# Reading the interface between a minibinder and a DOMON-like domain

The surface this binder covers consists mainly of a β-strand and the loops beside it, on a DOMON-like domain-containing protein from Synechococcales. The strand carries several long polar side chains, while the loops are rich in alanine and proline.

Target sequence: MNCQNFSLVPFGPSSTNLTICGDLALHAGVMEVVFKLEGDLSAIRIAPPAMAGERRDLLWQTTCLEVFLAHRGAGPYWEFNLSPAGHWNVYRLESYRQGLAPEPAYAQLPFRVQRHLQQLSLSLRCGLPPALALPATADLEAAITAVIQHSDGSLSYWALHHPAAEADFHHRDGFCLQLGRA

Starting 64-residue minibinder: MVRTVERRTDEERTVLIGRPNPSGDPENRWVVRREVYDANDPDGDESFEYRYFASEEAVDEYLR

Here is the predicted structure of the unmutated complex.
Amino acid sequence: MNCQNFSLVPFGPSSTNLTICGDLALHAGVMEVVFKLEGDLSAIRIAPPAMAGERRDLLWQTTCLEVFLAHRGAGPYWEFNLSPAGHWNVYRLESYRQGLAPEPAYAQLPFRVQRHLQQLSLSLRCGLPPALALPATADLEAAITAVIQHSDGSLSYWALHHPAAEADFHHRDGFCLQLGRA
Amino acid sequence: MVRTVERRTDEERTVLIGRPNPSGDPENRWVVRREVYDANDPDGDESFEYRYFASEEAVDEYLR
């Protein structure tokens, strides 16, 4: 079993009273991620729960939790977008910001959202994309990111690491979590 | 048709809301949203998640 804790940092010097942390695990081709947001949740915009979680584009225009996965050193990578309102997408990209297309292996992507006072958690358990799952022994690397929409409408960008002068979730140096397949 | 079932234990109140999901593919044409609340604290924990089903019969079975 490979399980790693993570904590995200905002891009830039400003820090609201918000923390974003969680866990990422990979076991037998199944990924589990838990995001934990703590702080004054009234200061951020989170839409009410949708009646059904749907695949949607442009989820990053509002509060959106994200996982990026790739084979270590490989060009292709996958981006998971998870809205706390229940909506989702999974994209495959062929190389840095190129060839974006929906990943057809997922018809739905159910995750659990839990809220308590000043905390929101989001838990996803799903199989890896088939092209990423093979070879079953190939190591993966991951980035964890978030876009947070604040009550004034502005966005902040959170990641494990911000390798560039501007926020760039697709920058491969930000894929800091190494996931073994053993 | 929308179906709502409420269940309650000493600790949790669960609301299950089942409905058609017409945008879903054949295995996901029905959805249940499961909402869980603290039974004793209206400001307590709450959560939601979705489960998808191919048929109304599968939803009815899940809601029993």

All structures here are modelled, and each effect reflects a computed assessment of the interface rather than a measurement. Each variant is made from, and compared with, the best design so far, called the reference. Residues belong to the binder unless labelled as the target's.

## G18->A and Y50->F

G18 lies in strand 2 and Y50 in strand 4. The starting design cannot be placed reliably on the target, so their contacts are unknown. Predicted affinity is higher with the two substitutions, and this variant becomes the reference.

F50 rests against target A50, M51, A52, G53 and G86, while A18 makes no consistent contact. Phenylalanine plausibly suits this largely nonpolar patch, though alanine may also help by stiffening its strand.

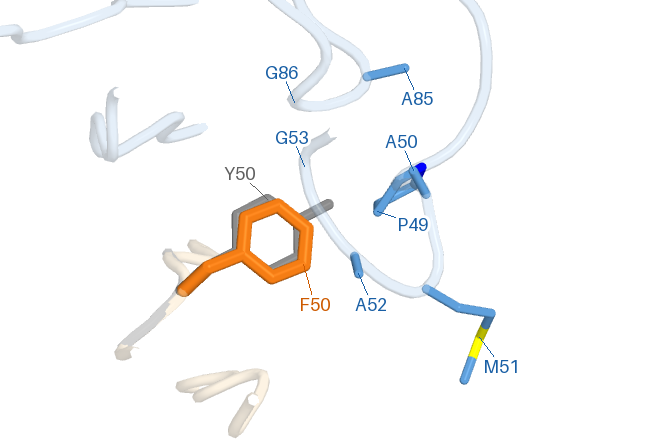
Y50->F beside target P49, A50, M51, A52, G53, A85 and G86, with the old side chain gray, the new one orange and the target blue. These views use one predicted model apiece and draw its polar contacts as dashes; only those that persist from model to model count as bonds in the text.

## D43->Y and Y52->L

Loop residue D43 grazes target L117. Y52, in strand 4, lies against target Q108 and hydrogen-bonds to the backbone of target G53. The variant is predicted to bind far worse and has no dependable placement. Losing the tyrosine's ring and hydroxyl is one possible cause, and added bulk at position 43 is another.

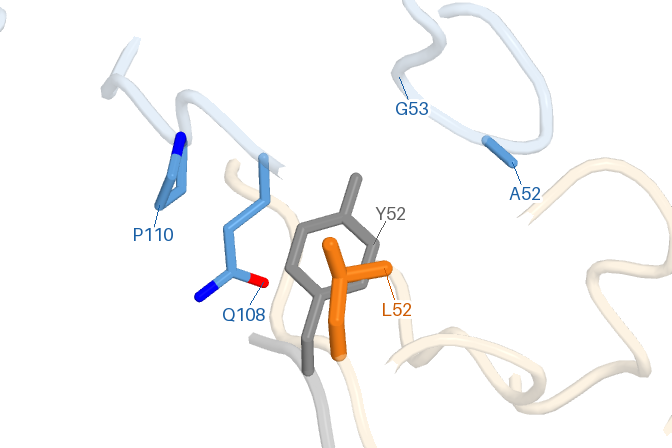
Y52->L with target A52, G53, Q108 and P110.

## R19->N and R33->A

R19, in strand 2, contacts target M51, and R33, in strand 3, hydrogen-bonds to the backbone of target P49 and A50. Predicted affinity is much lower, and the binding arrangement becomes uncertain. Alanine's methyl group cannot replace those hydrogen bonds, which likely contributes.

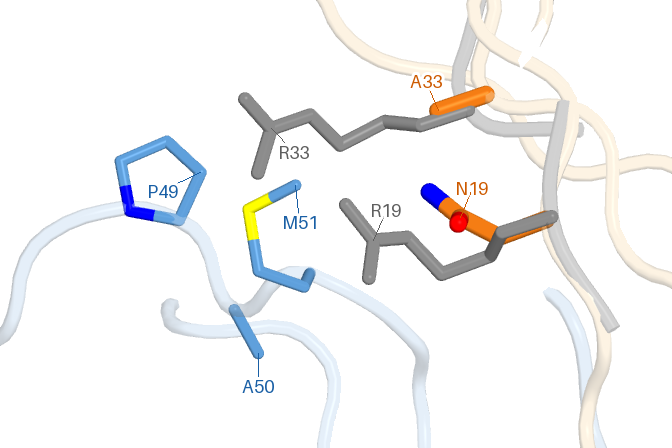
R33->A and R19->N, overlaid on the reference's pose, near target P49, A50 and M51.

## I17->T and E46->Y

I17, in strand 2, has no regular partner on the target. E46 ties strand 4 to target R115 through a hydrogen bond between their backbones. This variant is predicted to bind better, so both substitutions carry forward.

Y46 keeps that bond and adds packing against target P49 and R115. T17 brushes target M51, and D45 gains a hydrogen bond to the backbone of target L117. An aromatic ring suits the surfaces of proline and arginine, so Y46 is a plausible contributor, although it is not tested alone.

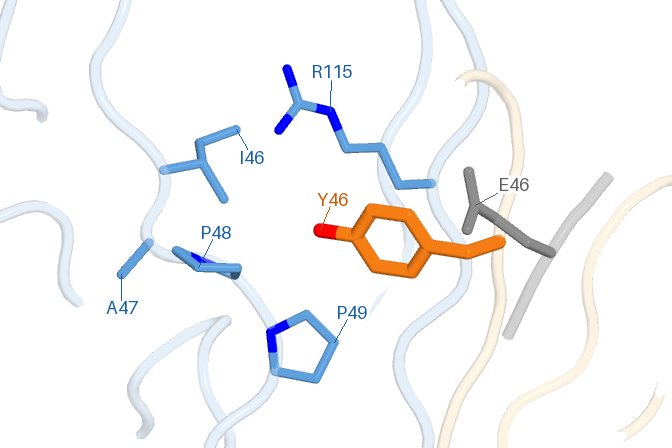
E46->Y among target I46, A47, P48, P49 and R115.

## R19->K and E35->D

R19 now only skims target M51, A52 and E54, and E35, in strand 3, just reaches target P49. Both substitutions preserve charge. Predicted affinity turns out far lower.

K19 and T17 both sit against target M51, while D35 has no lasting contact. These small shifts do not explain so large a drop.

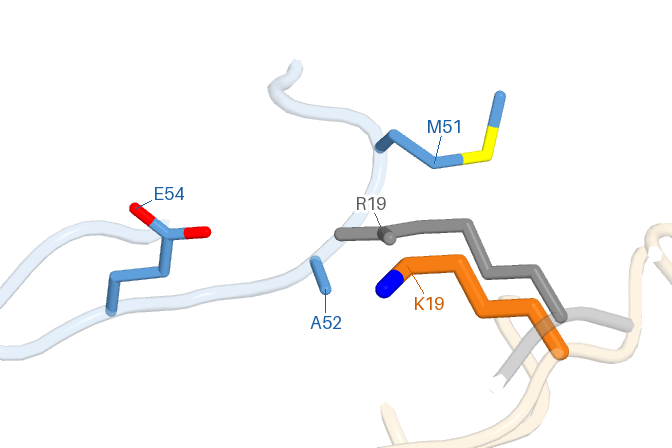
R19->K near target M51, A52 and E54.

## G24->H and F50->L

G24 is a loop residue without a stable target contact, whereas F50 covers target M51, A52 and G53. The pair is predicted to bind worse than the reference.

L50 reaches only target A52, and H24 finds no steady partner. New contacts from T17 to target M51 and from D25 to target A107 do not compensate. A flat ring probably covers this loop better than branched leucine does.

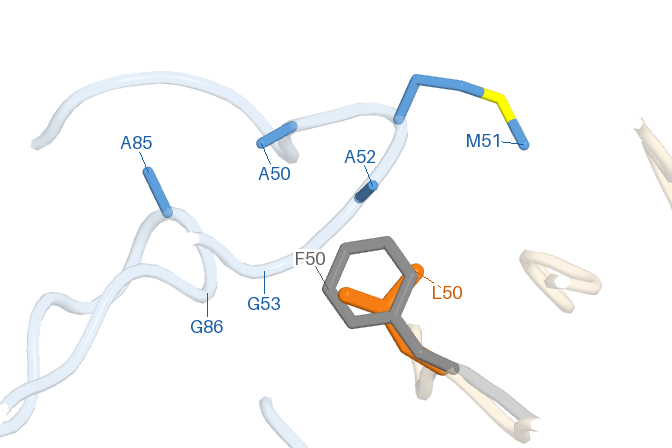
F50->L with target A50, M51, A52, G53, A85 and G86.

## S47->Y and F48->Y

In strand 4, S47 touches target Q114. F48 nestles among target P49, A85, G86 and V113, and its backbone pairs with that valine's. Predicted affinity is far lower, with no convincing pose for the binder. The extra hydroxyl at position 48 may be costly to bury in a nonpolar site, or the ring at 47 may crowd the strands.

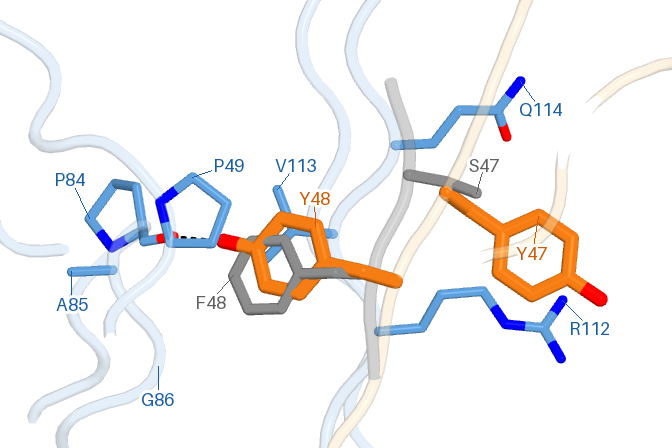
F48->Y and S47->Y with target P49, P84, A85, G86, R112, V113 and Q114.

## R13->K and E35->L

R13, in strand 2, makes no consistent contact, and E35 lightly touches target P49. With higher predicted affinity, this variant takes over as the reference.

K13 and L35 engage the target no more than their predecessors, though T17 now settles against target M51. Removing a charge beside a nonpolar loop might help, but the contacts leave the cause unclear.

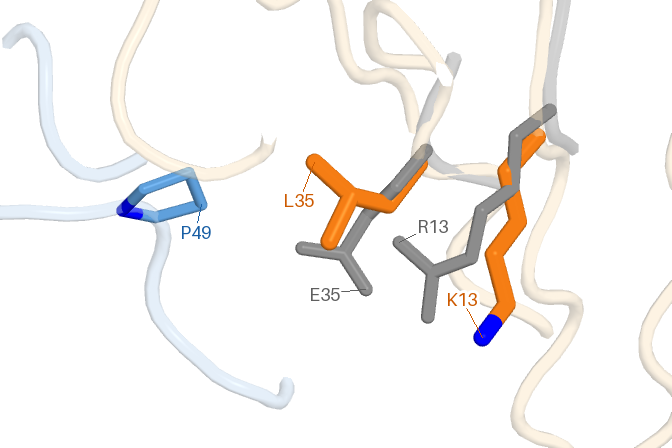
E35->L and R13->K, shown with target P49.

## N28->T and F48->V

Loop residue N28 touches and hydrogen-bonds to target Q108, and F48 fills its site around target P49, A85, G86 and V113. The result is predicted to bind much worse.

T28 keeps the contact but loses the hydrogen bond. V48 retains backbone pairing yet no longer reaches target A85 or G86. F50 trades target M51 for G86, D25 meets target A107, and Y52 bonds to the backbone of target G53. Valine likely underfills the site, though the lost bond at position 28 may matter too.

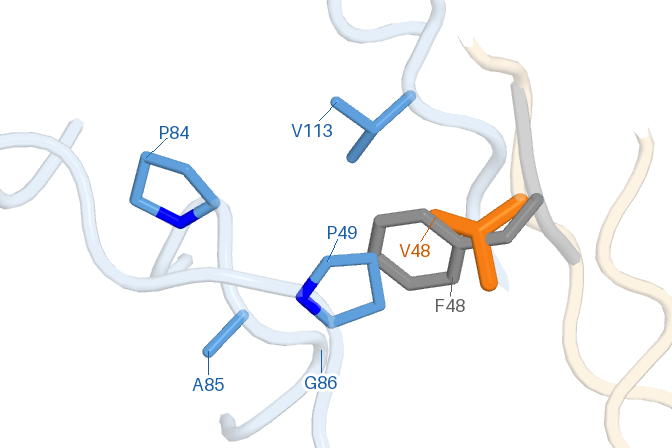
F48->V among target P49, P84, A85, G86 and V113.

## R33->L and F48->L

R33 bonds to the backbone of target P49 and A50 and leans on target M51, while F48 occupies the same site as before. Predicted affinity is far lower, and no reliable complex emerges. Leucine offers neither arginine's hydrogen-bond donors nor phenylalanine's broad face, so either loss could be responsible.

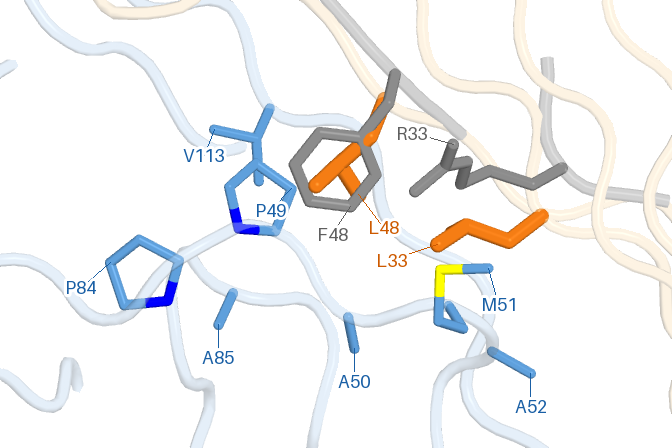
F48->L and R33->L with target P49, A50, M51, A52, P84, A85 and V113.

## D45->K and Y46->L

D45, in the loop before strand 4, rests on target H116 and hydrogen-bonds to it and to the backbone of target L117. Y46 lies against target P49 and R115. This variant is predicted to bind worse.

K45 still touches target H116 but loses the hydrogen bonds, and L46 keeps only its backbone bond to target R115. Both losses plausibly weaken this end of the interface.

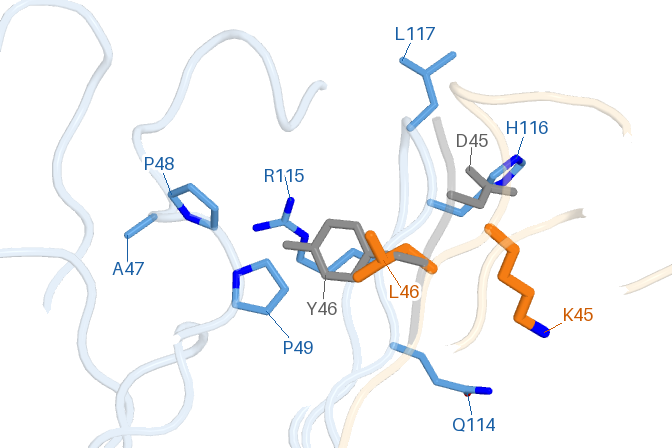
Y46->L and D45->K with target A47, P48, P49, Q114, R115, H116 and L117.

## R19->M and D38->P

R19 makes glancing contact with target M51 and A52, and D38, in strand 3, has no steady partner on the target. Predicted affinity is higher, and both substitutions join the reference.

M19 packs against target M51, while P38 remains uninvolved. In a binder loop, P22 gains contacts with target A52 and E54, and D25 with target A107. A flexible, uncharged side chain may suit the target's methionine, though proline could act indirectly through the binder's shape.

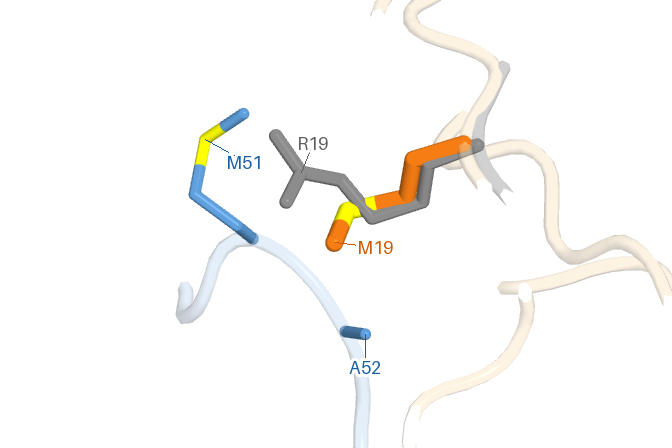
R19->M beside target M51 and A52.

## D45->L and Y52->N

D45 hydrogen-bonds to target H116 and L117, and Y52 now lies on target Q108 and P110. Replacing both gives lower predicted affinity.

L45 touches the same residues without hydrogen bonding. N52 bonds to target Q108 but leaves target P110, and D25 loses target A107. The new bond apparently cannot offset what is given up.

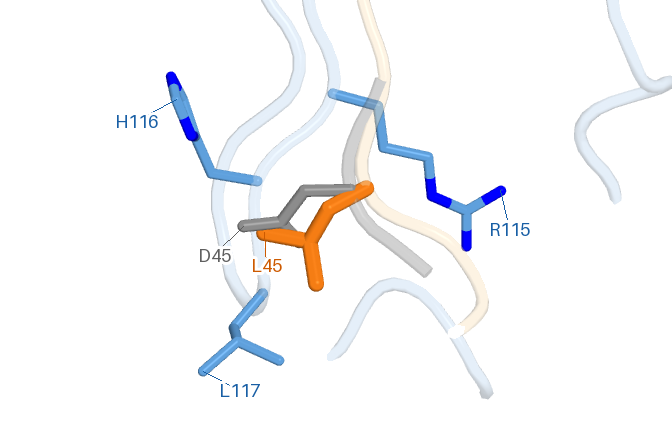
D45->L near target R115, H116 and L117.

## M19->Y and F50->Y

M19 contacts target M51, and F50 spans target M51, A52, G53 and G86. The double tyrosine variant is predicted to bind far worse.

Y19 still meets target M51. Y50 loses that methionine and hydrogen-bonds to the backbone of target A50, while the P22 and D25 contacts disappear. Satisfying the hydroxyl may shift the ring, or the bulkier Y19 may displace the binder's loop.

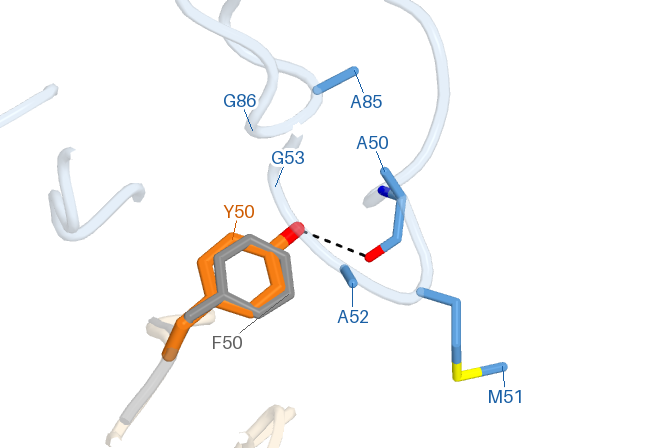
F50->Y with target A50, M51, A52, G53, A85 and G86.

## D45->N and S47->T

D45 bonds to target H116 and L117, and S47 sits against target Q114. Predicted affinity is essentially unchanged, so the reference stays.

N45 loses the hydrogen bond to target H116 but still touches it, and keeps the bond to the backbone of target L117. T47 contacts target R112 as well as Q114. A negative charge at position 45 thus seems dispensable, unless threonine masks a cost.

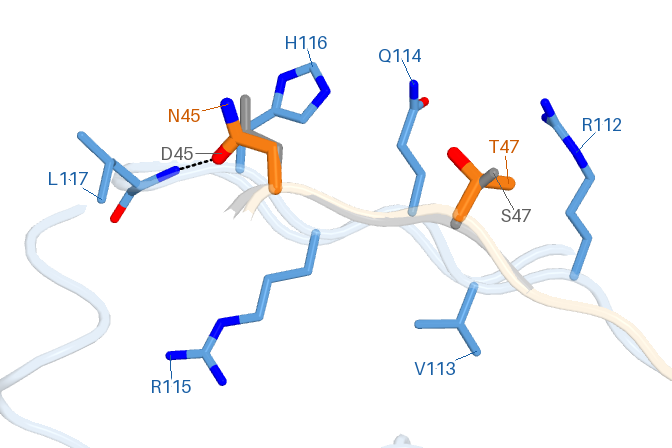
D45->N and S47->T along target R112, V113, Q114, R115, H116 and L117.

## Y46->D and F50->Y

Y46 rests on target P49 and R115, and F50 on target M51, A52, G53 and G86. Here predicted affinity is much lower.

D46 keeps backbone pairing and forms a salt bridge with target R115, but the ring's packing is gone. Y50 again exchanges target M51 for a bond to the backbone of target A50. N28 gains a bond to target Q108, while P22 and D25 lose their contacts. The added polar interactions seem a poor trade for the lost packing.

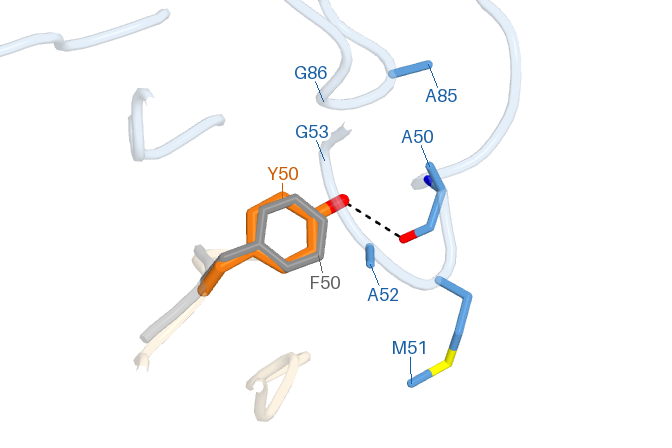
F50->Y in this variant, beside target A50, M51, A52, G53, A85 and G86.

## R33->K and S47->R

R33 holds the backbone of target P49 and A50 and touches target M51, while S47 contacts target Q114. The variant is predicted to bind worse.

K33 loses the bond to target P49 but keeps its other contacts, R47 gains no new partner, and P22 and D25 again disengage. Lysine's single amino group probably cannot bridge neighboring carbonyls as arginine's forked tip does, although R47 could share the blame.

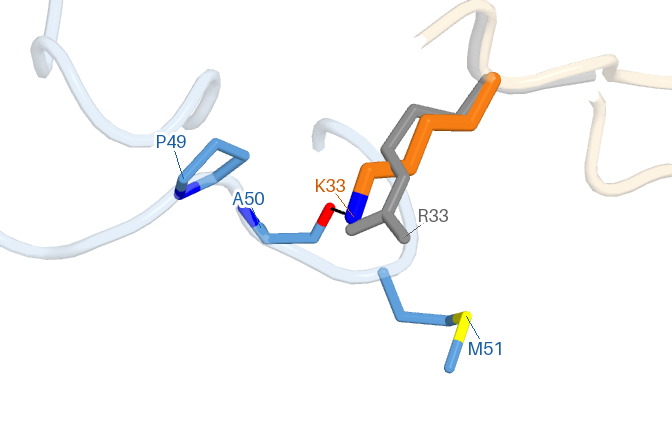
R33->K with target P49, A50 and M51.

## What this target wants from a binder

The best design carries R13->K, I17->T, G18->A, R19->M, E35->L, D38->P, E46->Y and Y50->F. It is predicted to bind far better than the start, with a confidently modelled interface.

Its sequence: MVRTVERRTDEEKTVLTAMPNPSGDPENRWVVRRLVYPANDPDGDYSFEFRYFASEEAVDEYLR

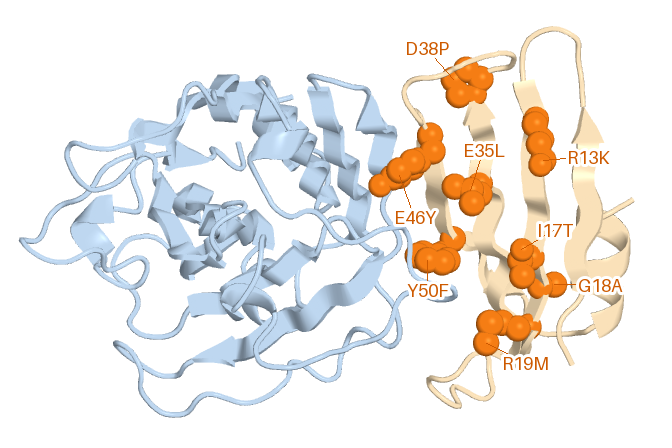
The whole final complex, with the target pale blue, the binder pale orange and side chains that differ from the start as orange spheres.

Because substitutions come in pairs, preferences at single positions are inferences. The predictions favor a binder strand that pairs with the backbone of target V113 and R115 and presents an aromatic ring at every second position. Y46 lies on target P49 and R115, F48 fills the site around target A85 and V113, F50 covers target M51 to G53, and Y52 reaches target Q108 and P110.

Around that strand, they favor arginine at 33 to hold the backbone of target P49 and A50, and methionine at 19 with threonine at 17 against target M51. At 45 they favor a short polar side chain, aspartate or perhaps asparagine, beside target H116 and L117.

The changes to avoid are shrinking the aromatic residues, adding a hydroxyl at 48 or 50, replacing R33, and putting lysine or leucine at 45. Every variant that does so has lower predicted affinity, even when it gains a hydrogen bond or a salt bridge.